Antibody substitutions against the divalent-cation tolerance protein CutA

The site on CutA from Hyphomicrobiales posed a problem of mixed chemistry. Arginines on a helix lay near acidic and aromatic residues on strands and loops, so an antibody Fv had to accommodate both signs of charge as well as flat rings. All structures and outcomes here came from a prediction model, and real binding may differ.

Target sequence: MQQNDKPVFIYSTFPSKESAEGAGGRLVDQGLAACVNILPGMTSIYIWEGKRHQDSEVVMIVKTTAGLADRVIAEARRMHPYDNPALVVLPLAGGSAPFLDWIRQQTREPQTP

Starting Fv: VH: QVQLVQSGSELKKPGASVKVSCKASGYTFTSHKMNWVRQAPGQGLEWMGWIDTETGEPTYAQGFTGRFVFSLDTSVSTAYLQISSLKAEDTAVYYCARKPGMIGPSDLSRGGMGVWGQGTTVTVSS VL: DIQMTQSPSTLSASVGDRVTITCRASQSVDKGLAWYQQKPGKAPKLLIYKASTLQSGVPSRFSGSGSGTEFTLTISSLQPDDFATYYCQQYLNIPLTFGQGTKLEIK

Modelled complex:
């Protein structure tokens, strides 16, 4: 398996289902993602500027390849309502071969510089 | 002290171009998207779009996808709005703005535009 | 696009009055709603974000409430400095959209 062709997930969080659907849909339409999973009902808890916050958010998981990960991150950042969104690559230790092959098929397209 | 300082007012003829600058200071320039907001005389506020200061990639609201160009010079912490083929209806005050507070991993709690430039009046008349 | 509609368009009030301005979104924006104050010739000033969180340095007489599609800005006891135009704005979905504004005038 080639390093750039290796399937990866990208974990991200969004303020709403609608914003996640907008970004995720465009990633799929552009061939940058094989699919996205959008999971509502996430509670985030954090400290910011000295205060504890608790917010409802949405998780988006992008299924793509290592070679496309930087492009996915850049495109998702452009569309993201947050200034500093979570966009982190999750490596895969393995998986069902037909599913991993499908990710590669759905995301492989000609790259132009 | 976070600041956005814009270039001075401009008087232009129809068909000309203008480039408005927005110089940021007091923070890491690439930590926040830079928004552009238009306010025509006697009218409300209109979001024109933003530019991702980390990647240089702009996003334009519908109606601003033609003659309006956002750009950056990160070496001087400056964002630019260029308007080409100026029309009388481009007469407005143009603001740059960013979200409030420190950078964080989720900014639901830092929404809105907390830091604004002073505005640049662009007047287009013959 | 999410349309933001404010009411009233103009409001006359006296110093000391309690004032309420409302903002309605054409579809849910959850708590992704900001309120701004703008005086003539000046840039807008952020008052409230996340529907009800007061921006640092804003007087406590300002408060916000609401979620989803209906939001209110309340000034509990008007001061002379509060006569201005007020805007709501949703910031969860692009395009970001402002209400048309509410002008608060001295009676």
């Amino acid at each position: 398996m080639q390093q750039n062709d290796k399937p990866v997930f990208i974990y991200s969080t969004f303020p709403s289902k609608e914003s996640a659907e907008g970004a995720g849909g465009r990633l799929v339409d552009q061939g940058l993602a094989a699919c996205v999973n959008i999971l509502p009902g996430m509670t985030s808890i954090y400290i910011w500027e000295g205060k504890r916050h608790q917010d409802s958010e949405v998780v988006m998981i992008v299924k793509t390849t290592a070679g496309l990960a930087d492009r996915v991150i850049a495109e998702a950042r452009r569309m993201h309502p947050y200034d500093n969104p979570a966009l982190v690559v999750l490596p895969l230790a393995g998986g069902s071969a037909p599913f991993l092959d499908w990710i590669r098929q759905q995301t492989r397209e000609p790259q132009t510089p | 002290q976070v600041q956005l300082v814009q270039s001075g007012s401009e008087l232009k003829k129809p068909g000309a171009s203008v480039k408005v600058s927005c110089k940021a200071s007091g923070y890491t320039f690439t930590s926040h998207k830079m928004n552009w907001v238009r306010q025509a005389p006697g009218q409300g506020l209109e979001w024109m779009g933003w530019i991702d200061t980390e990647t240089g990639e702009p996003t334009y609201a519908q109606g601003f996808t033609g003659r309006f160009v956002f750009s950056l010079d990160t070496s001087v912490s400056t964002a630019y709005l260029q308007i080409s083929s100026l029309k009388a209806e481009d007469t407005a005050v143009y603001y740059c703005a960013r979200k409030p507070g420190m950078i964080g991993p989720s900014d639901l709690s830092r929404g809105g535009m907390g830091v604004w430039g002073q505005g640049t009046t662009v007047t287009v008349s013959s | 696009d999410i349309q933001m509609t404010q009411s009233p368009s103009t409001l006359s009030a006296s110093v000391g009055d309690r004032v309420t301005i409302t903002c309605r979104a054409s579809q849910s924006v959850d708590k992704g709603l900001a309120w701004y104050q703008q005086k003539p010739g000046k840039a807008p000033k952020l008052l409230i974000y996340k529907a009800s969180t007061l921006q640092s340095g804003v007087p406590s007489r300002f408060s916000g409430s609401g979620s989803g599609t209906e939001f209110t800005l309340t000034i509990s006891s008007l001061q002379p400095d509060d006569f201005a135009t007020y805007y709501c704005q949703q910031y969860l979905n692009i395009p970001l959209t402002f209400g048309q504004g509410t002008k608060l005038e001295i009676k």

Residues were numbered sequentially along each chain, not by an antibody scheme. The starting Fv, which had no reliable modelled pose, was the initial running best.

The first mutant combined VH G104→R in CDR-H3 with VL N93→D in CDR-L3, and it underperformed in silico. Both substitutions added charge, but with no dependable pose before or after, neither could be singled out.

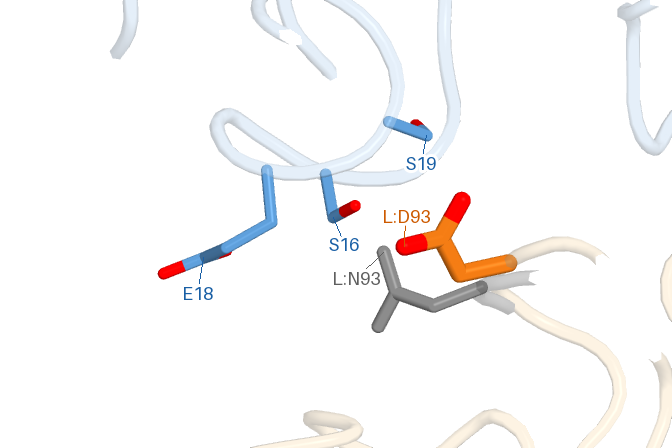
VL N93→D near target S16, E18 and S19, with the old side chain gray, the new one orange and target residues blue. Dashes in these pictures mark polar contacts in a single prediction; only those that persist from model to model count as bonds in the text.

VL N93→S was predicted to impair binding. Serine kept the position polar but shortened its reach. The placement remained uncertain, so no contact explained the loss.

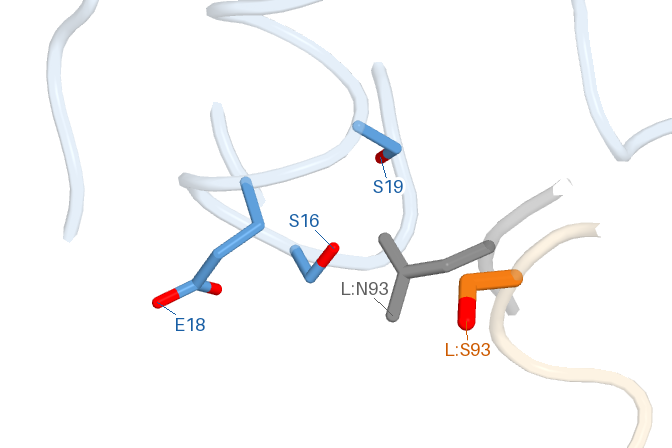
VL N93→S near target S16, E18 and S19.

With VH K99→G, predicted affinity fell. CDR-H3 gave up a long, positive hydrogen-bond donor and gained flexibility, but the unsettled pose left open which change mattered.

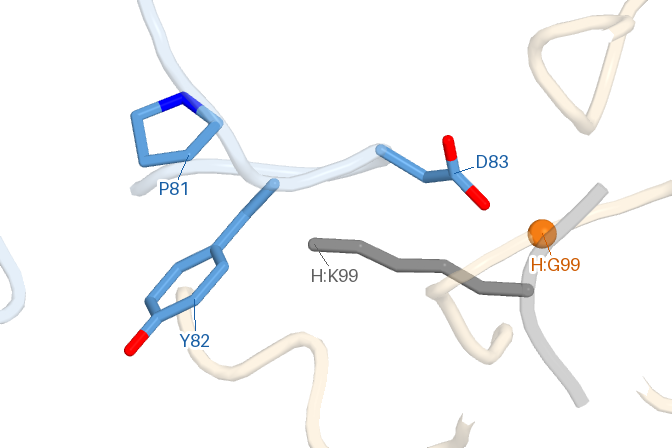
VH K99→G near target P81, Y82 and D83.

VH D107→W was inferior by the score. A large ring replaced a small acid in CDR-H3 without producing a well-defined complex.

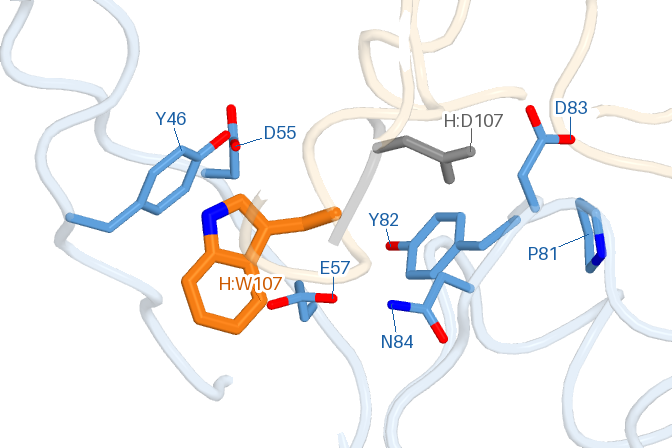
VH D107→W near target Y46, D55, E57 and P81 to N84.

VL I94→F left predicted binding about level. One hydrophobic side chain replaced another in CDR-L3, the pose stayed unresolved, and the starting Fv remained the running best.

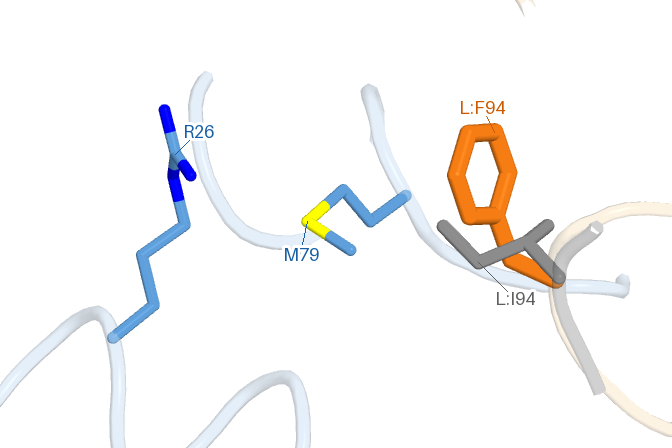
VL I94→F near target R26 and M79.

VH E57→G, in CDR-H2, outperformed the start by a wide margin in silico and became the running best. A credible pose now appeared, with the glycine only grazing target R78 and the backbone of neighboring VH P58 hydrogen-bonding to that arginine. An acid might have seemed a natural partner for R78, but removing the side chain probably gave the loop the room or flexibility to approach it.

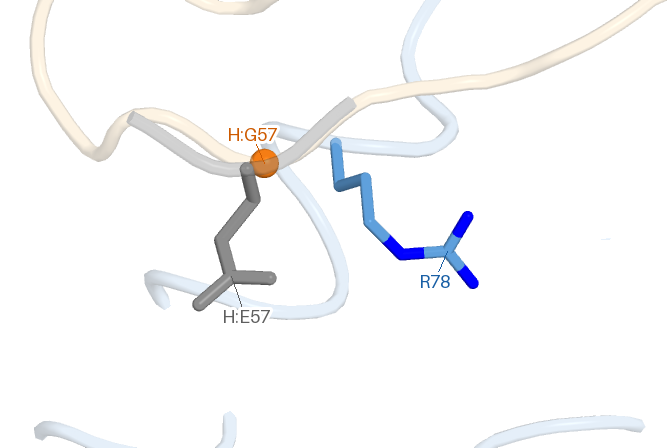
VH E57→G beside target R78.

Pairing VH H32→Q with VH G104→R was computed to be strongly unfavorable. In CDR-H1, H32 had packed against target D83, which glutamine only brushed. G104 had lightly touched target W48 and N84, whereas arginine lay against W48, and VH S106 lost its packing on target Y46. The bulkier residue may have displaced CDR-H3, although this mutant alone could not divide the blame.

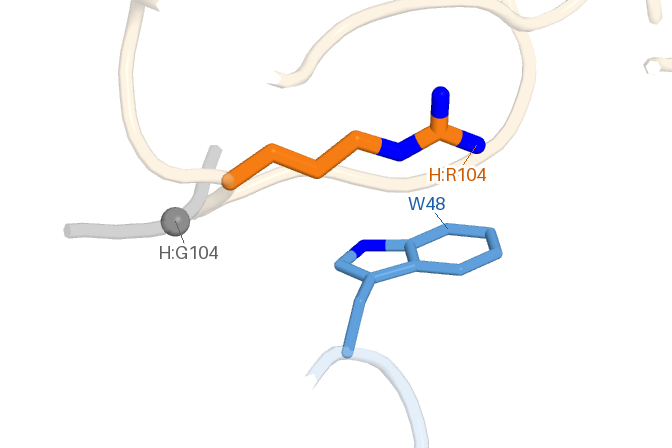
VH G104→R beside target W48.

Predicted affinity dropped with VL L92→Y. Both leucine and tyrosine packed against target P15, so the contacts did not account for the difference. A compact aliphatic group may simply have fitted the proline better.

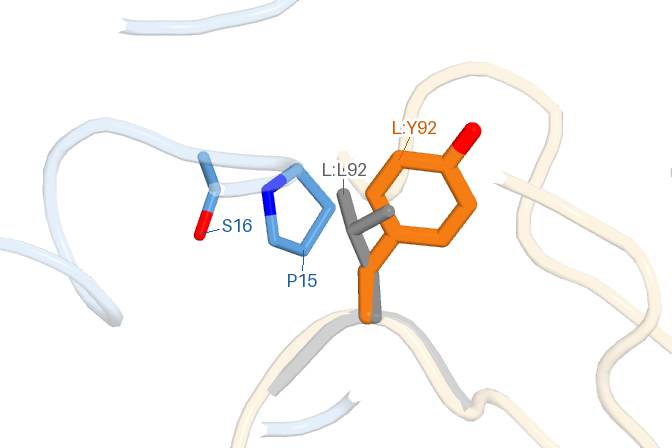
VL L92→Y beside target P15 and S16.

VH L108→S, in CDR-H3, made little difference by the score and was not kept. Leucine had rested against target D55, E57 and Y82, while serine met target W48 instead. That the contacts could shift so freely suggested that the leucine was no anchor.

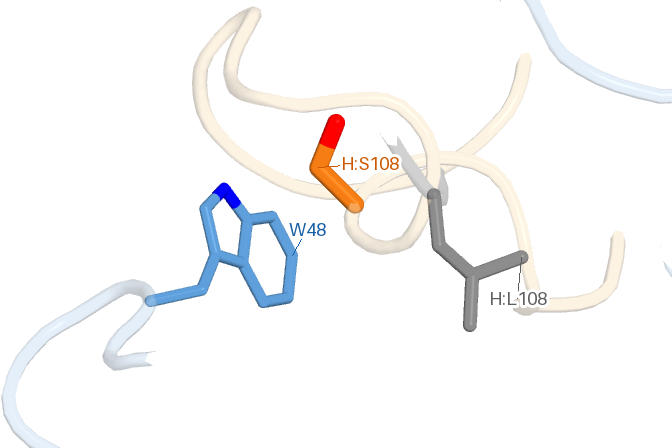
VH L108→S beside target W48, with the old binder laid onto the new pose.

VH G57→Q was predicted to impair binding severely. Glutamine packed against target R78 more than glycine had, but the hydrogen bond from the VH P58 backbone to R78 disappeared. Since both glutamate and neutral glutamine fared far worse than glycine, the obstacle was probably bulk or backbone restriction rather than charge.

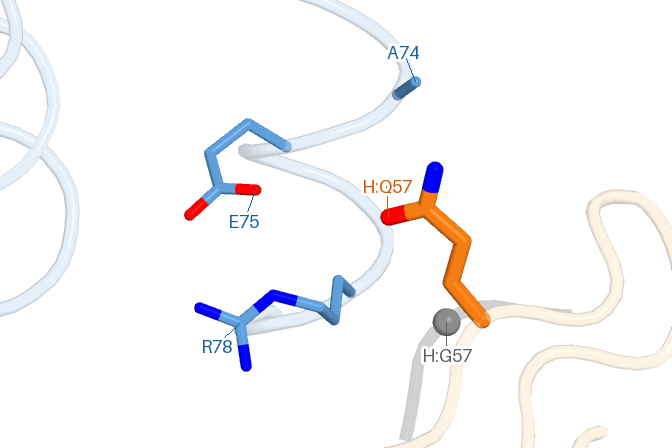
VH G57→Q near target A74, E75 and R78.

VH H32→Q, now on its own, underperformed the running best in silico. Packing on target D83 again dwindled to a light touch, suggesting that the flat imidazole fitted there better than a flexible amide. The loss was smaller than in the double mutant, which implied that VH G104→R had added a cost of its own.

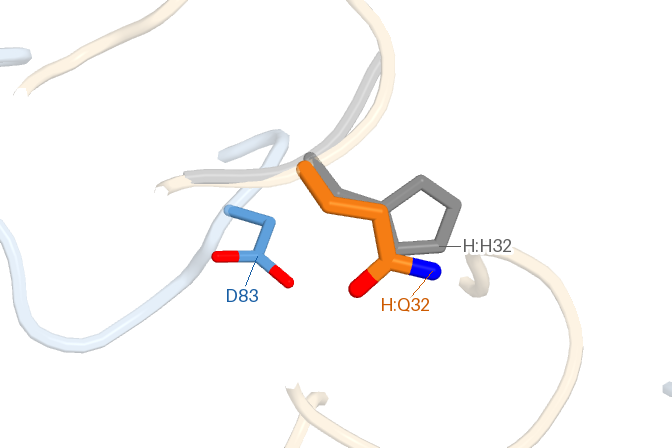
VH H32→Q beside target D83.

VL L54→M was computed to be roughly neutral and was left behind. Neither residue at this CDR-L2 position made a lasting contact with the target, consistent with a conservative exchange outside the interface.

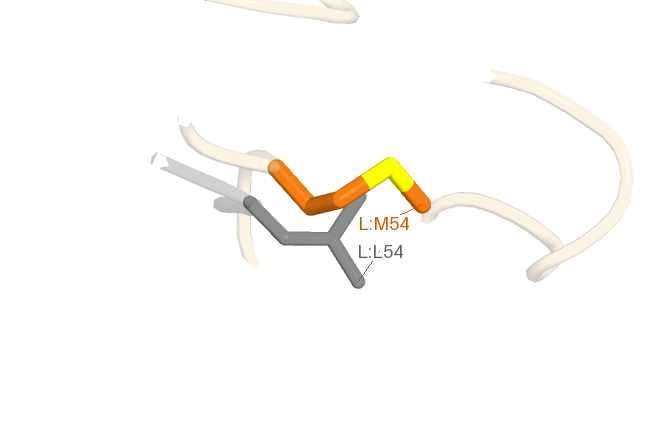
VL L54→M, with no target residue close enough to be drawn.

With VH P100→T in CDR-H3 and VL D30→G in CDR-L1, predicted affinity rose, and both were carried into the running best. Neither position touched the target consistently, before or after, so direct contacts offered no explanation. Losing a proline and gaining a glycine could each have relaxed a loop, but their contributions were never separated.

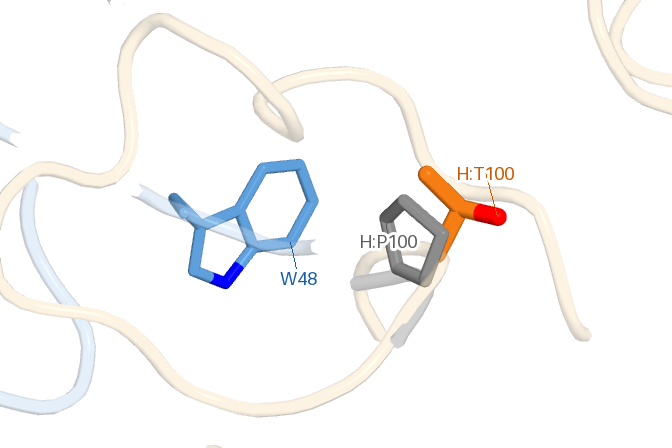
VH P100→T near target W48.

VH D107→I was computed to be unfavorable. Aspartate had packed against target Y82, whereas isoleucine lay against target Y46. Together with the earlier tryptophan result, this suggested that the position preferred a small polar residue to a hydrophobic one, despite the tyrosines nearby.

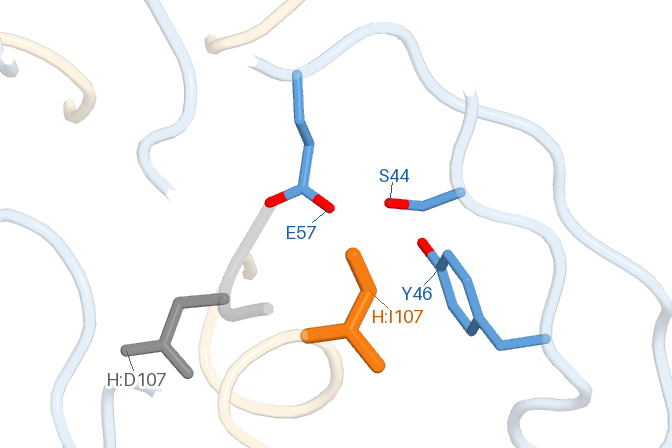
VH D107→I near target S44, Y46 and E57, with the old binder laid onto the new pose.

VH L108→T performed about as well as the running best in silico and was not adopted. In this background leucine only skimmed target P15 and Y82. Threonine packed on Y82 and hydrogen-bonded to target D55, but the new bond may merely have repaid the cost of stripping water from the two polar groups. As with serine, the position appeared tolerant.

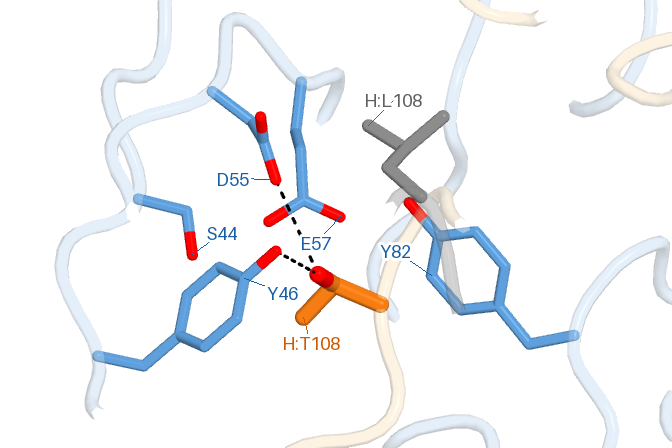
VH L108→T near target Y46, D55, E57 and Y82, with the old binder laid onto the new pose.

VH T59→Y, in CDR-H2, was superior by the score and became the running best. Threonine had hydrogen-bonded to both the backbone and the side chain of target R78, while tyrosine made only glancing contact with it. Elsewhere, VH K33 gained packing against target D83. The benefit may therefore have come from a shift in how the Fv sat, which outweighed the lost bonds.

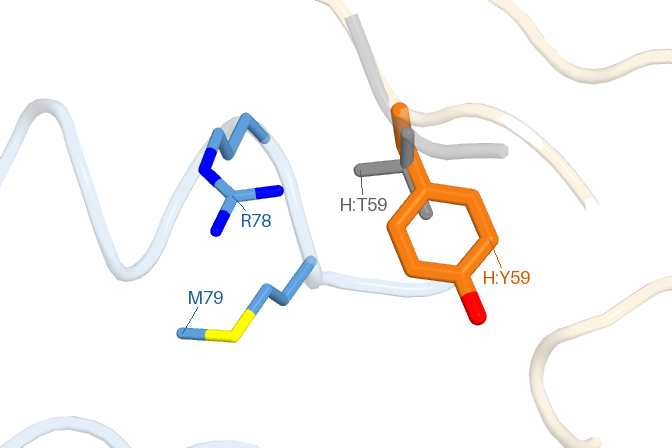
VH T59→Y beside target R78 and M79.

That mutant was the best overall, carrying VH E57→G, T59→Y and P100→T with VL D30→G. It far outperformed the start in silico, and its interface was modelled with confidence.

Final Fv: VH: QVQLVQSGSELKKPGASVKVSCKASGYTFTSHKMNWVRQAPGQGLEWMGWIDTETGGPYYAQGFTGRFVFSLDTSVSTAYLQISSLKAEDTAVYYCARKTGMIGPSDLSRGGMGVWGQGTTVTVSS VL: DIQMTQSPSTLSASVGDRVTITCRASQSVGKGLAWYQQKPGKAPKLLIYKASTLQSGVPSRFSGSGSGTEFTLTISSLQPDDFATYYCQQYLNIPLTFGQGTKLEIK

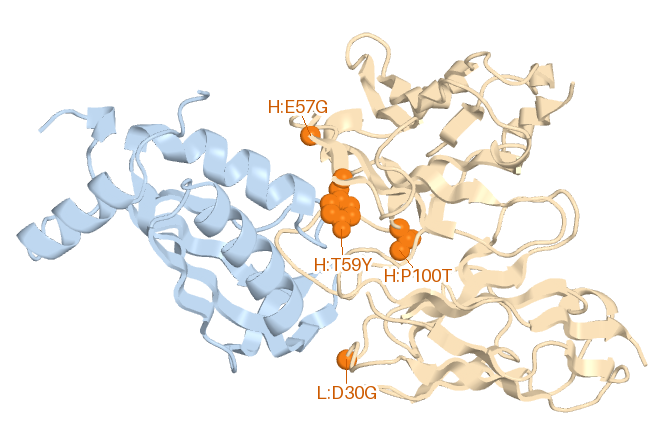
The final complex, with the target pale blue, the binder pale orange and side chains that differ from the start as orange spheres.

The predictions favored an interface centered on target R77 to D83, with much of the recognition directed at the target backbone. VH K33 hydrogen-bonded to the backbone of target R77, H80 and Y82, and VH K99 to that of P81, both roles suited to long donors. VH W50 bonded to the backbone of target R78 and laid its ring against H80 and P81, while VH H32 and K33 packed on target D83. On the helix, VH D52 formed a salt bridge with target R77, VH E54 packed against the same arginine, and VH T55 met target A74. VH K33, W50, D52, E54 and T55 were never varied, so their importance was inferred from the model alone.

Around this center, VH R110 packed on target W48 and VL K50 formed a salt bridge with target D55. CDR-L3 supplied a leucine at VL 92 for target P15 and S16, an amide at VL 93 that bonded to target S16 and the S19 backbone, and a hydrophobic residue at VL 94 for target M79.

The clearest predicted preference was for glycine at VH 57, which appeared to let the VH P58 backbone reach target R78. The predictions also favored tyrosine at VH 59 and the pairing of VH T100 with VL G30, and they tolerated the substitutions tried at VH 108 and VL 54. They argued against a long side chain at VH 57, glutamine at VH 32, hydrophobic bulk at VH 107, tyrosine at VL 92 and probably arginine at VH 104. Shortening VH K99 or VL N93 was also disfavored, though only tested before a pose had emerged.